# Tuning an antibody against a VOC family protein

The target is a VOC family protein from Actinomycetota: MTQTATPNPVTWFEIHSADPDRTKAFYGSVFGWTFDDSMPGYSMIDLGDGAPIGGGIAHNDNQYPNDAVFLVQVPDVAAALAAVTEHGGSVVAEQQQTPIGLTFGYAANPDGSVFGVWCPPAE

The starting binder is an antibody Fv: VH: EVQLVESGGGLVQPGGSLRLSCAASGFTSSKANYHWVRQAPGKGLEWVASIYTGIGNIYYADSVKGRFTISADTSKNTAYLQMNSLRAEDTAVYYCARIRFWVNRGFHVSFAYWGQGTLVTVSS VL: DIQMTQSPSSLSASVGDRVTITCRASQDIYNSLAWYQQKPGKAPKLLIYSADRLQSGVPSRFSGSRSGTDFTLTISSLQPEDFATYYCQQTDILDPLWTFGQGTKVEIK

Modelled complex:
Amino acid sequence: MTQTATPNPVTWFEIHSADPDRTKAFYGSVFGWTFDDSMPGYSMIDLGDGAPIGGGIAHNDNQYPNDAVFLVQVPDVAAALAAVTEHGGSVVAEQQQTPIGLTFGYAANPDGSVFGVWCPPAE
Amino acid sequence: EVQLVESGGGLVQPGGSLRLSCAASGFTSSKANYHWVRQAPGKGLEWVASIYTGIGNIYYADSVKGRFTISADTSKNTAYLQMNSLRAEDTAVYYCARIRFWVNRGFHVSFAYWGQGTLVTVSS
Amino acid sequence: DIQMTQSPSSLSASVGDRVTITCRASQDIYNSLAWYQQKPGKAPKLLIYSADRLQSGVPSRFSGSRSGTDFTLTISSLQPEDFATYYCQQTDILDPLWTFGQGTKVEIK
Repeated sequence: MTQTATPNPVTWFEIHSADPDRTKAFYGSVFGWTFDDSMPGYSMIDLGDGAPIGGGIAHNDNQYPNDAVFLVQVPDVAAALAAVTEHGGSVVAEQQQTPIGLTFGYAANPDGSVFGVWCPPAE
Repeated sequence: EVQLVESGGGLVQPGGSLRLSCAASGFTSSKANYHWVRQAPGKGLEWVASIYTGIGNIYYADSVKGRFTISADTSKNTAYLQMNSLRAEDTAVYYCARIRFWVNRGFHVSFAYWGQGTLVTVSS
Repeated sequence: DIQMTQSPSSLSASVGDRVTITCRASQDIYNSLAWYQQKPGKAPKLLIYSADRLQSGVPSRFSGSRSGTDFTLTISSLQPEDFATYYCQQTDILDPLWTFGQGTKVEIK
């Protein structure tokens, strides 16, 4: 029998907002965050190279609530979302992917708390 | 030590076919993304094709669509470029490249790994 | 398609000179730009990723910067080993058609 699997770590966070410019101004004023325009509709948060976790601010497209979620890094997003459903959670957004294979999705635990899962592209 | 080694270049007549290989070693992941970049003699770099084996996405430059096919055999750590209906303007050194992915104030990719290239000459 | 317009196409400079090379994207690509060095008969070598991040092992005399859709590679004090051709490339993870600039050949006087 195999040993227990290594826990999947939290490696990213996201703030989902109907008004990303206002959200960036708020976190910039309160905590001194700065932001990089790395992709349309998604701003990366610059917390410095030594920060233990990174994050982004995303326009919610009026399809998702204004929230802040952690993302668990997994080897297979679709499999993780299936496991969420099997254990009493629900899928909020099915696997999505970038052209180069960065994948992500969103789920809720049985109490309705939303979180994400993601997998980096292969190198 | 990571390494990419291209092979299969040579002389071929216009309208002919040739298959290039890129053998990868020293990478730890069984999944890989491969890219072909070519350089005609005395000219600049031109991206040709990419395969993203994990998600199955394949992309081609307009200059080669319909004539070239990229594929990969992940069990052999090898990518291929099948080149059909070759033309004089396809004469180039063909490089295999792979990306590095950084999570550093965002998500970033660049061709951090290159082979030394294989020459394809299309001439009567 | 995103087009990358690189200038100048060539330049001549003396050892110790400050050299700047520019690359303009046809649309906003944010920080998704790489710089490569290629010496005659050799494969390209990554110098800069994410517009201004220096690749490991690249000398600190190289730097990159961005202003809108304009990107600059700077060599602060040109060395004899910097004779090469330099290329920019857009690397947007949402646009996998990663086009290169035309190249800039740097010749040492």

Heavy- and light-chain residues carry the prefixes H: and L:, with sequential numbering along each chain; unprefixed residues belong to the target. All structures, and all gains or losses in binding, are computed rather than measured.

The site centres on a hydrophobic patch of strand residues, Trp12, Met44, Leu102 and Trp118, where CDR-H3 rests. Around it lie an acidic stretch from Asp36 to Asp49, the Pro99–Gly101 loop, and the tail ending at Glu123. Each round modifies the current lead, the best design so far.

## Round 1: H:Arg105 to Trp, L:Tyr30 to Phe

H:Arg105 lies against Asp46, and L:Tyr30 against Asp37 and Ser38. Together, the substitutions likely make the antibody a looser binder than the starting design, which remains the lead.

H:Trp105 adds Met44 and L:Phe30 adds Met39 and Pro40, but H:Asn33 and H:Ile99 lose contacts with the tail. Removing polar groups beside an acidic surface may cost more than the added packing returns.

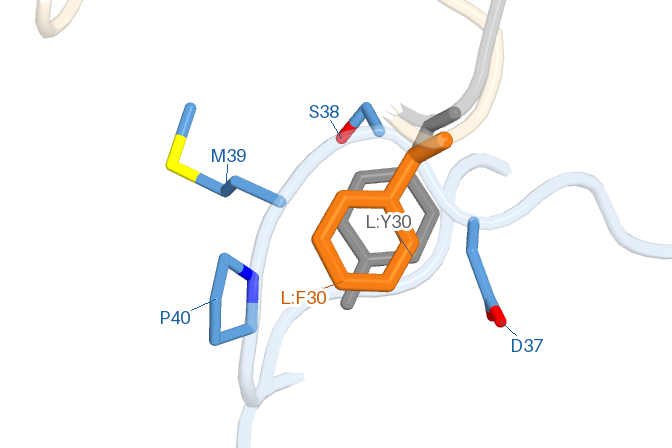
L:Tyr30 to Phe beside Asp37, Ser38, Met39 and Pro40, with the old side chain gray, the new one orange and target residues blue. Here and below, any dashes link polar atoms that lie close in one sampled model; the text goes by what most predictions agree on, which may be fewer bonds.

## Round 2: H:Tyr52 to His

H:Tyr52, in CDR-H2, packs against Ile100. Predicted affinity after the substitution stands above that of the current lead, so His is carried forward.

H:His52 contacts Gly101, Pro121 and Ala122 and hydrogen-bonds to the Ala122 backbone, while H:Asn33 gains a bond to the Ile100 backbone. The smaller, polar ring seems to fit between loop and tail, engaging both.

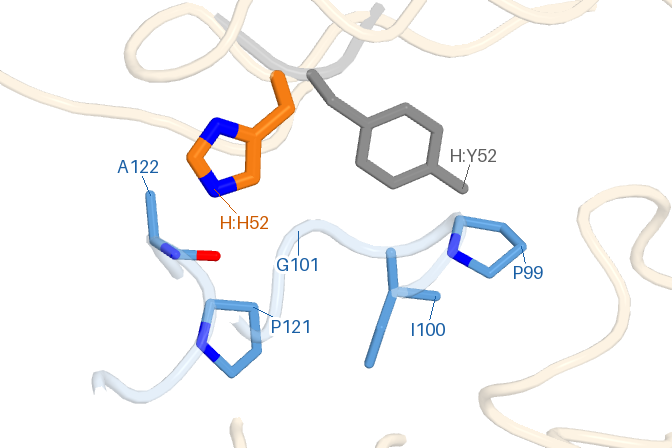
H:Tyr52 to His among Ile100, Gly101, Pro121 and Ala122.

## Round 3: H:Asn33 to Gly, H:Gly106 to Glu, L:Ile29 to Val

H:Asn33 bonds to the Ile100 and Glu123 backbones, H:Gly106 grazes Trp12 and Met44, and L:Ile29 brushes Ser38. Next to the current lead, this variant is predicted to bind worse, and it is dropped.

H:Gly33 keeps only the main-chain bond to Glu123, and H:His52 loses its bond to Ala122. H:Glu106 meets Met44 but approaches the like-charged Asp36, while L:Val29 makes no lasting contact. Both lost bonds and repulsion could contribute.

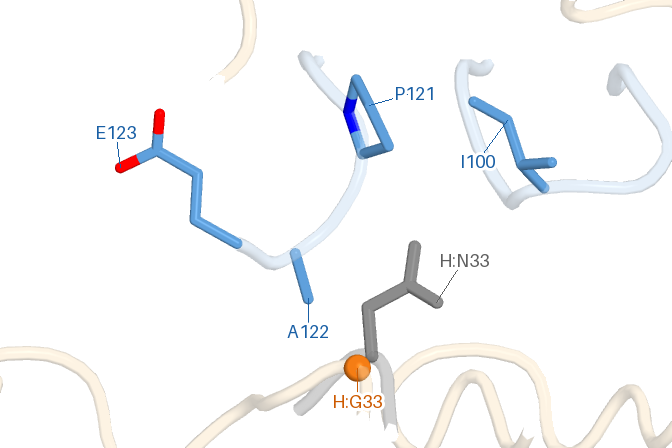
H:Asn33 to Gly near Ile100, Pro121, Ala122 and Glu123.

## Round 4: H:Gly106 to Glu

Here H:Gly106, at the edge of Trp12 and Met44, changes alone. The substitution is predicted to weaken the interaction, so Gly stays.

H:Glu106 packs against Met44, and no other contacts change. A carboxylate probably sits poorly against a hydrophobic residue with acids nearby, and the loop may also need glycine's flexibility.

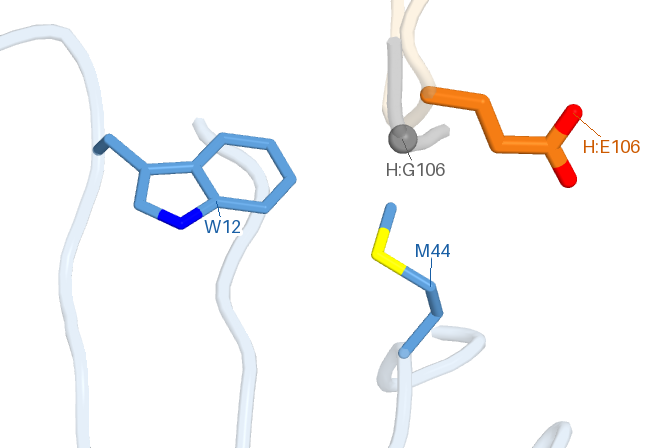
H:Gly106 to Glu beside Trp12 and Met44.

## Round 5: H:Arg105 to Asn

H:Arg105 rests against Asp46. Under this substitution, modelled binding is essentially unaffected, and the lead is unchanged.

H:Asn105 hydrogen-bonds to Asp46 and to the backbones of Leu47 and Gly48. These bonds may just offset the loss of a positive charge near an acidic loop.

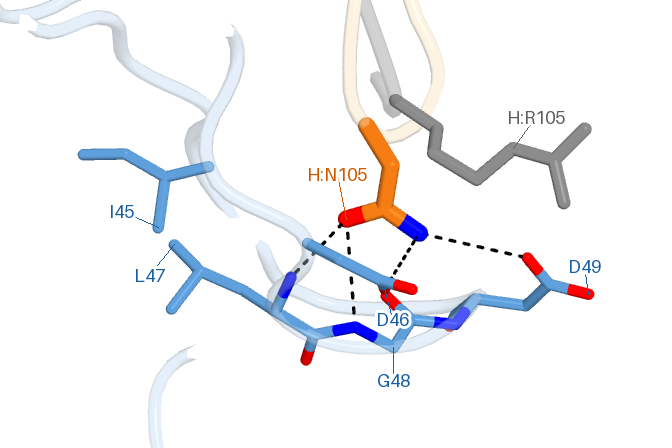
H:Arg105 to Asn beside Asp46, Leu47 and Gly48.

## Round 6: H:His52 to Tyr, H:Phe107 to Met, L:Leu94 to Asp

H:His52 bridges loop and tail, H:Phe107 covers the hydrophobic patch, and L:Leu94 touches Met39 and Thr98. If you make all three substitutions, predicted binding falls sharply, so none is kept.

H:Tyr52 returns to Ile100, undoing round 2, and H:Asn33 loses its bonds. L:Asp94 gives up Thr98 and puts a charge against Met39. These look more costly than H:Met107, which retains all its predecessor's partners.

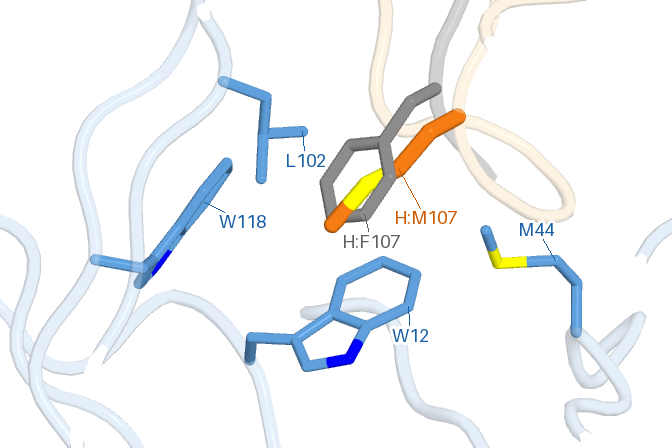
H:Phe107 to Met against Trp12, Met44, Leu102 and Trp118.

## Round 7: H:Ala32 to Tyr, H:Phe107 to His

H:Ala32 skims Ala122 and Glu123, while H:Phe107 sits on the hydrophobic patch. The pair likely makes the antibody a far looser binder than the current lead and is discarded.

The model cannot place this variant reliably, so there are no contacts to interpret. A polar ring may be ill suited to the patch, or Tyr may crowd the tail.

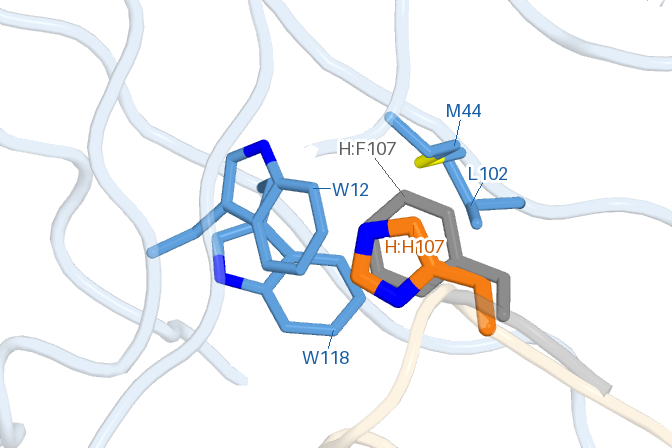
H:Phe107 to His, shown with Trp12, Met44, Leu102 and Trp118.

## Round 8: H:Asn33 to Arg, L:Arg53 to Phe

H:Asn33 links Ile100 and Glu123, and L:Arg53 forms a salt bridge with Asp49. Predicted affinity after these substitutions stands far below that of the current lead, which is retained.

H:Arg33 bonds to the Pro99 and Ile100 backbones, but H:His52 and H:Ile99 lose Pro121, suggesting that the long side chain disturbs its neighbours. L:Phe53 touches Asp49 without pairing with its charge. A new salt bridge from H:Arg105 to Asp46 appears not to compensate.

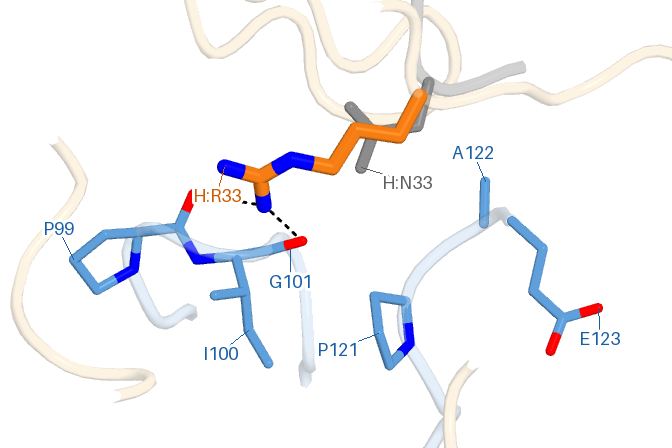
H:Asn33 to Arg near Pro99, Ile100 and Glu123.

## Round 9: L:Tyr30 to Trp

In the current lead, L:Tyr30 of CDR-L1 contacts Asp36. The Trp variant is predicted to bind about equally well, and Tyr stays.

L:Trp30 keeps Asp36 and extends to Met44 and Asp46. Wider coverage of this largely polar surface apparently adds little.

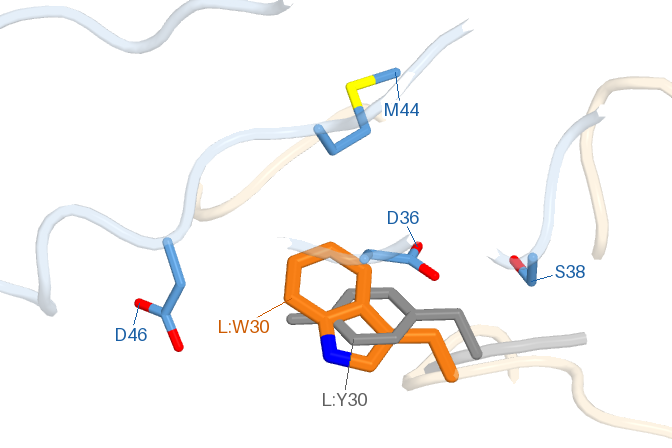
L:Tyr30 to Trp beside Asp36, Met44 and Asp46.

## Round 10: H:Ala32 to Arg, H:His52 to Val

H:Ala32 only grazes the tail, whereas H:His52 packs against it and bonds to the Ala122 backbone. Changing both is predicted to weaken the interaction, so neither change is kept.

H:Arg32 gains no firm contact despite the nearby Glu123. H:Val52 touches only Ile100, as Tyr did, and has no side-chain group for hydrogen bonding. Losing the link to the tail is a plausible cause.

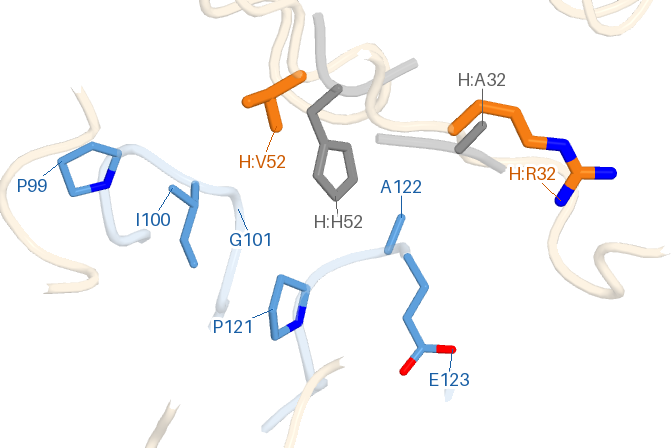
H:His52 to Val and H:Ala32 to Arg near Ile100, Pro121, Ala122 and Glu123.

## Round 11: H:Arg105 to Asn, L:Asp92 to Ser, L:Leu94 to Trp

H:Arg105 touches Asp46, L:Asp92 has no stable contact, and L:Leu94 meets Met39 and Thr98. Under these substitutions, predicted binding is better, and all three enter the lead.

L:Trp94 adds Tyr42 and Met44 to its partners, and H:Asn105 repeats the bonds of round 5. Since Asn alone was neutral, the indole's broader hydrophobic packing is an attractive explanation. However, L:Ser92, though still out of contact, removes a negative charge from an antibody facing an acidic site, and neither light-chain change is tested alone.

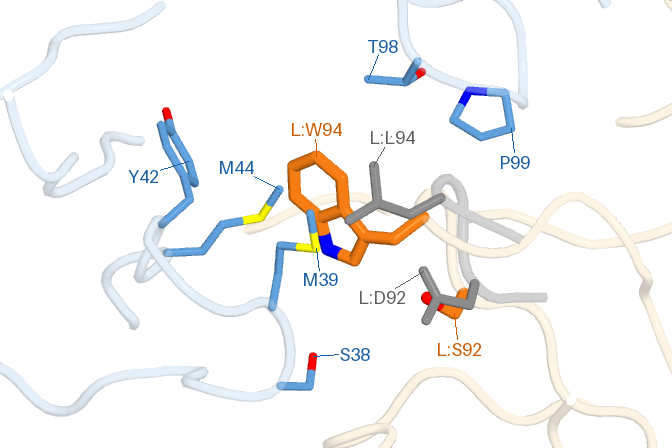
L:Leu94 to Trp and L:Asp92 to Ser near Met39, Tyr42, Met44 and Thr98.

## Round 12: H:Asn104 to Gly, H:Phe107 to Met

H:Asn104 brushes Gly50, and H:Phe107 packs against Trp12, Met44, Leu102 and Trp118. If you make both substitutions, predicted binding goes up, and this variant becomes the lead.

H:Gly104 forms a main-chain hydrogen bond with Gly54, and H:Met107 preserves the patch contacts. Glycine may let the loop approach more closely while flexible Met adapts, though their contributions cannot be separated. The gain comes despite losing the L:Arg53–Asp49 salt bridge and some packing against Ile100.

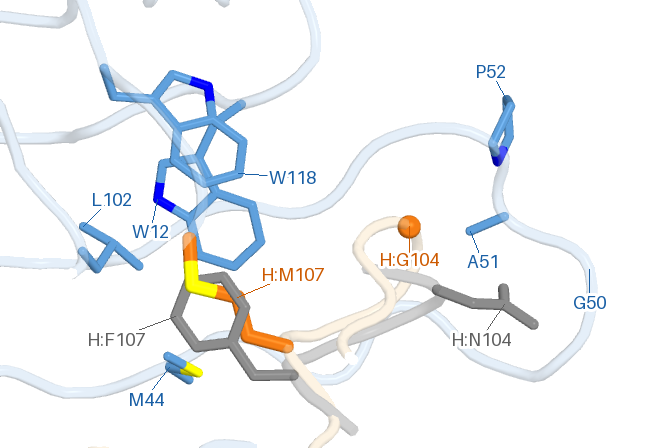
H:Phe107 to Met and H:Asn104 to Gly, shown with Trp12, Met44, Gly50, Leu102 and Trp118.

## Round 13: H:Ile99 to Leu, H:Val109 to Ile

H:Ile99 packs against Pro121 and Glu123, and H:Val109 lightly touches Ile100. These substitutions likely make the antibody a looser binder than the current lead, so they are set aside.

H:Leu99 loses Pro121, H:Ile109 only grazes Ile100 and Pro121, and H:Phe101 slips off Leu102. Packing here seems sensitive to shape even when the chemistry is conserved.

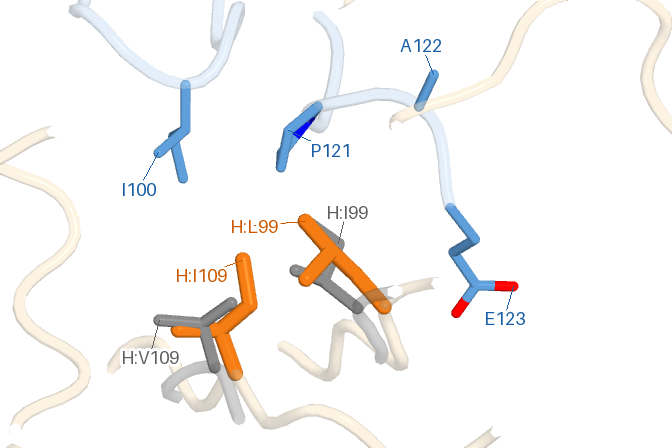
H:Ile99 to Leu and H:Val109 to Ile near Ile100, Pro121 and Glu123.

## Round 14: H:Tyr59 to Arg, H:Gly104 to Trp, L:Tyr30 to Pro

H:Tyr59 rests on Pro99, H:Gly104 bonds to Gly54, and L:Tyr30 touches Asp36 and hydrogen-bonds to Asp46. Predicted affinity after these substitutions stands far below that of the current lead, and they are dropped.

H:Arg59 still meets Pro99. H:Trp104 trades the Gly54 bond for contact with Asp49, and L:Pro30 shifts to Asp37 and Ser38, abandoning Asp46. The lost hydrogen bonds and altered loop shapes could both matter.

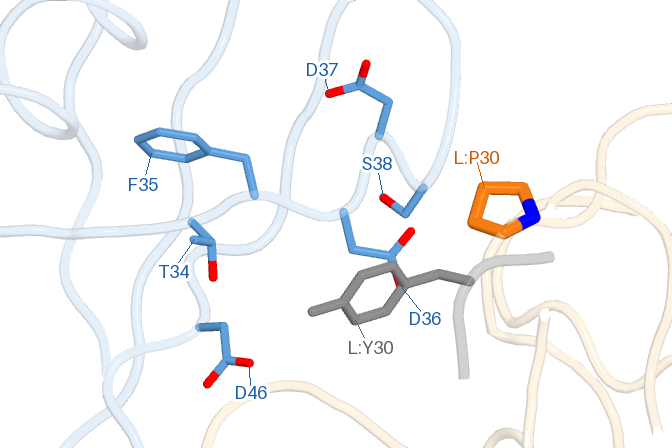
L:Tyr30 to Pro near Asp36, Asp37, Ser38 and Asp46.

## Round 15: H:Tyr113 to Leu

H:Tyr113, at the base of CDR-H3, just reaches Glu123. Next to the current lead, the Leu variant is predicted to bind about equally well, and Tyr is retained.

H:Leu113 makes no persistent contact, suggesting that the original one contributes little.

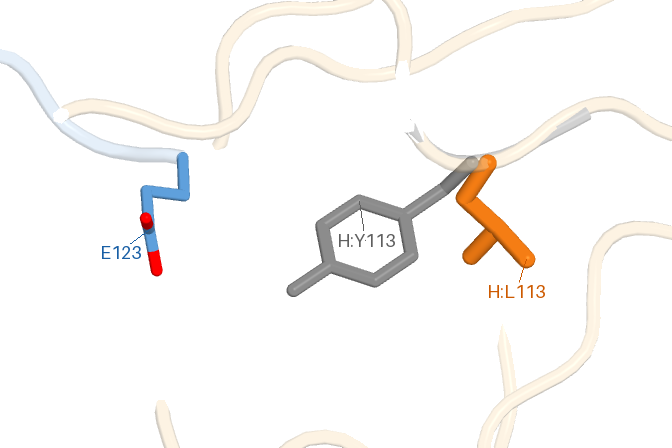
H:Tyr113 to Leu near Glu123.

## Round 16: H:Ile99 to Tyr, H:Phe101 to Pro, H:Gly104 to Pro

H:Ile99 contacts the tail, and H:Gly104 bonds to Gly54. H:Phe101 packs against Leu102, Trp118, Pro120 and Pro121, and its backbone bonds to Glu123. Replacing all three is predicted to weaken the interaction greatly, so the lead stands.

No dependable binding pose emerges, leaving the cause uncertain. Proline restricts the backbone and lacks an amide hydrogen, so two of them could distort CDR-H3 and disrupt its main-chain bonds.

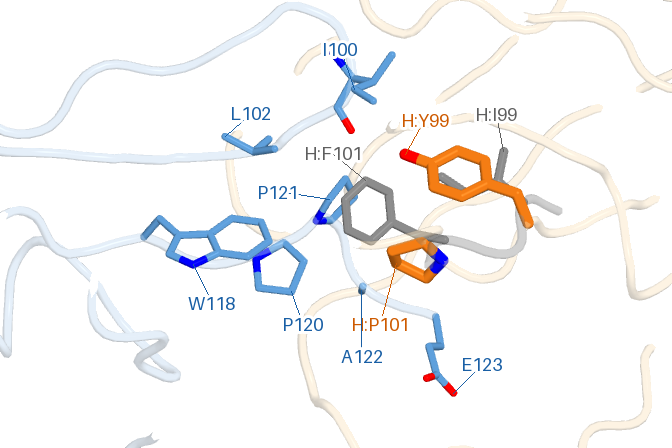
H:Phe101 to Pro and H:Ile99 to Tyr, shown with Leu102, Trp118, Pro120, Pro121 and Glu123.

## Round 17: H:Ala32 to Thr, H:Phe101 to Leu, H:Asn105 to Gln

H:Ala32 skims the tail, H:Phe101 spans patch and tail, and H:Asn105 bonds to Asp46, Leu47 and Gly48. Under these substitutions, predicted binding is far worse, and none is carried forward.

H:Leu101 loses Leu102, Trp118 and Pro120, and the longer H:Gln105 bonds to Asp49 in place of Asn's partners. H:Thr32 bonds to the Glu123 backbone, but H:Asn33 loses its own bonds. New hydrogen bonds apparently cannot offset these losses.

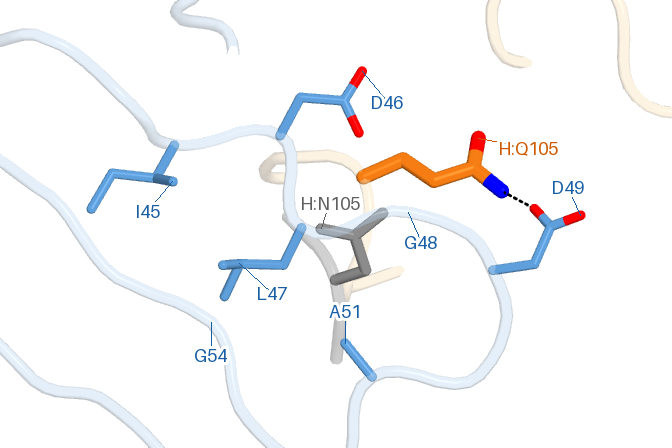
H:Asn105 to Gln beside Asp46, Leu47, Gly48 and Asp49.

## What this target wants from a binder

The best design is the lead from round 12: VH: EVQLVESGGGLVQPGGSLRLSCAASGFTSSKANYHWVRQAPGKGLEWVASIHTGIGNIYYADSVKGRFTISADTSKNTAYLQMNSLRAEDTAVYYCARIRFWVGNGMHVSFAYWGQGTLVTVSS VL: DIQMTQSPSSLSASVGDRVTITCRASQDIYNSLAWYQQKPGKAPKLLIYSADRLQSGVPSRFSGSRSGTDFTLTISSLQPEDFATYYCQQTSIWDPLWTFGQGTKVEIK

It carries H:Tyr52 to His, H:Asn104 to Gly, H:Arg105 to Asn, H:Phe107 to Met, L:Asp92 to Ser and L:Leu94 to Trp. Its interface is confidently modelled, and its predicted binding is far better than the starting design's.

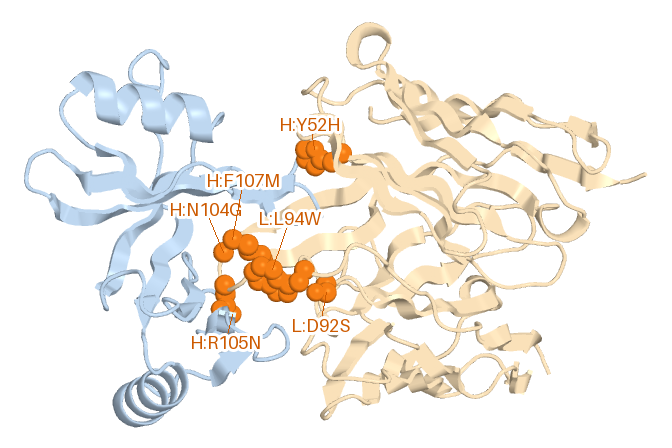
The final complex, with the target pale blue, the binder pale orange and the side chains that differ from the start as orange spheres.

The predictions favor hydrophobic side chains over the central patch: H:Phe101, H:Val103 and Met or Phe at H:107, with L:Trp94 extending the cover toward Met39 and Tyr42. H:Ile99 suits the neighbouring Pro121.

Around that core, they favor compact residues that bond to exposed target backbone. H:His52, the only substitution to improve predicted binding alone, joins H:Asn33 in holding the Ile100 loop and the tail. H:Gly104 and H:Asn105 engage the Asp46–Gly54 stretch, although Arg does about as well at H:105 in the earlier lead. At L:30, Tyr or Trp serves.

The predictions argue against Glu at H:106 and, less directly because these came with other changes, against Asp at L:94, a polar ring at H:107, prolines in CDR-H3, a smaller side chain at H:101, or bulk at H:104.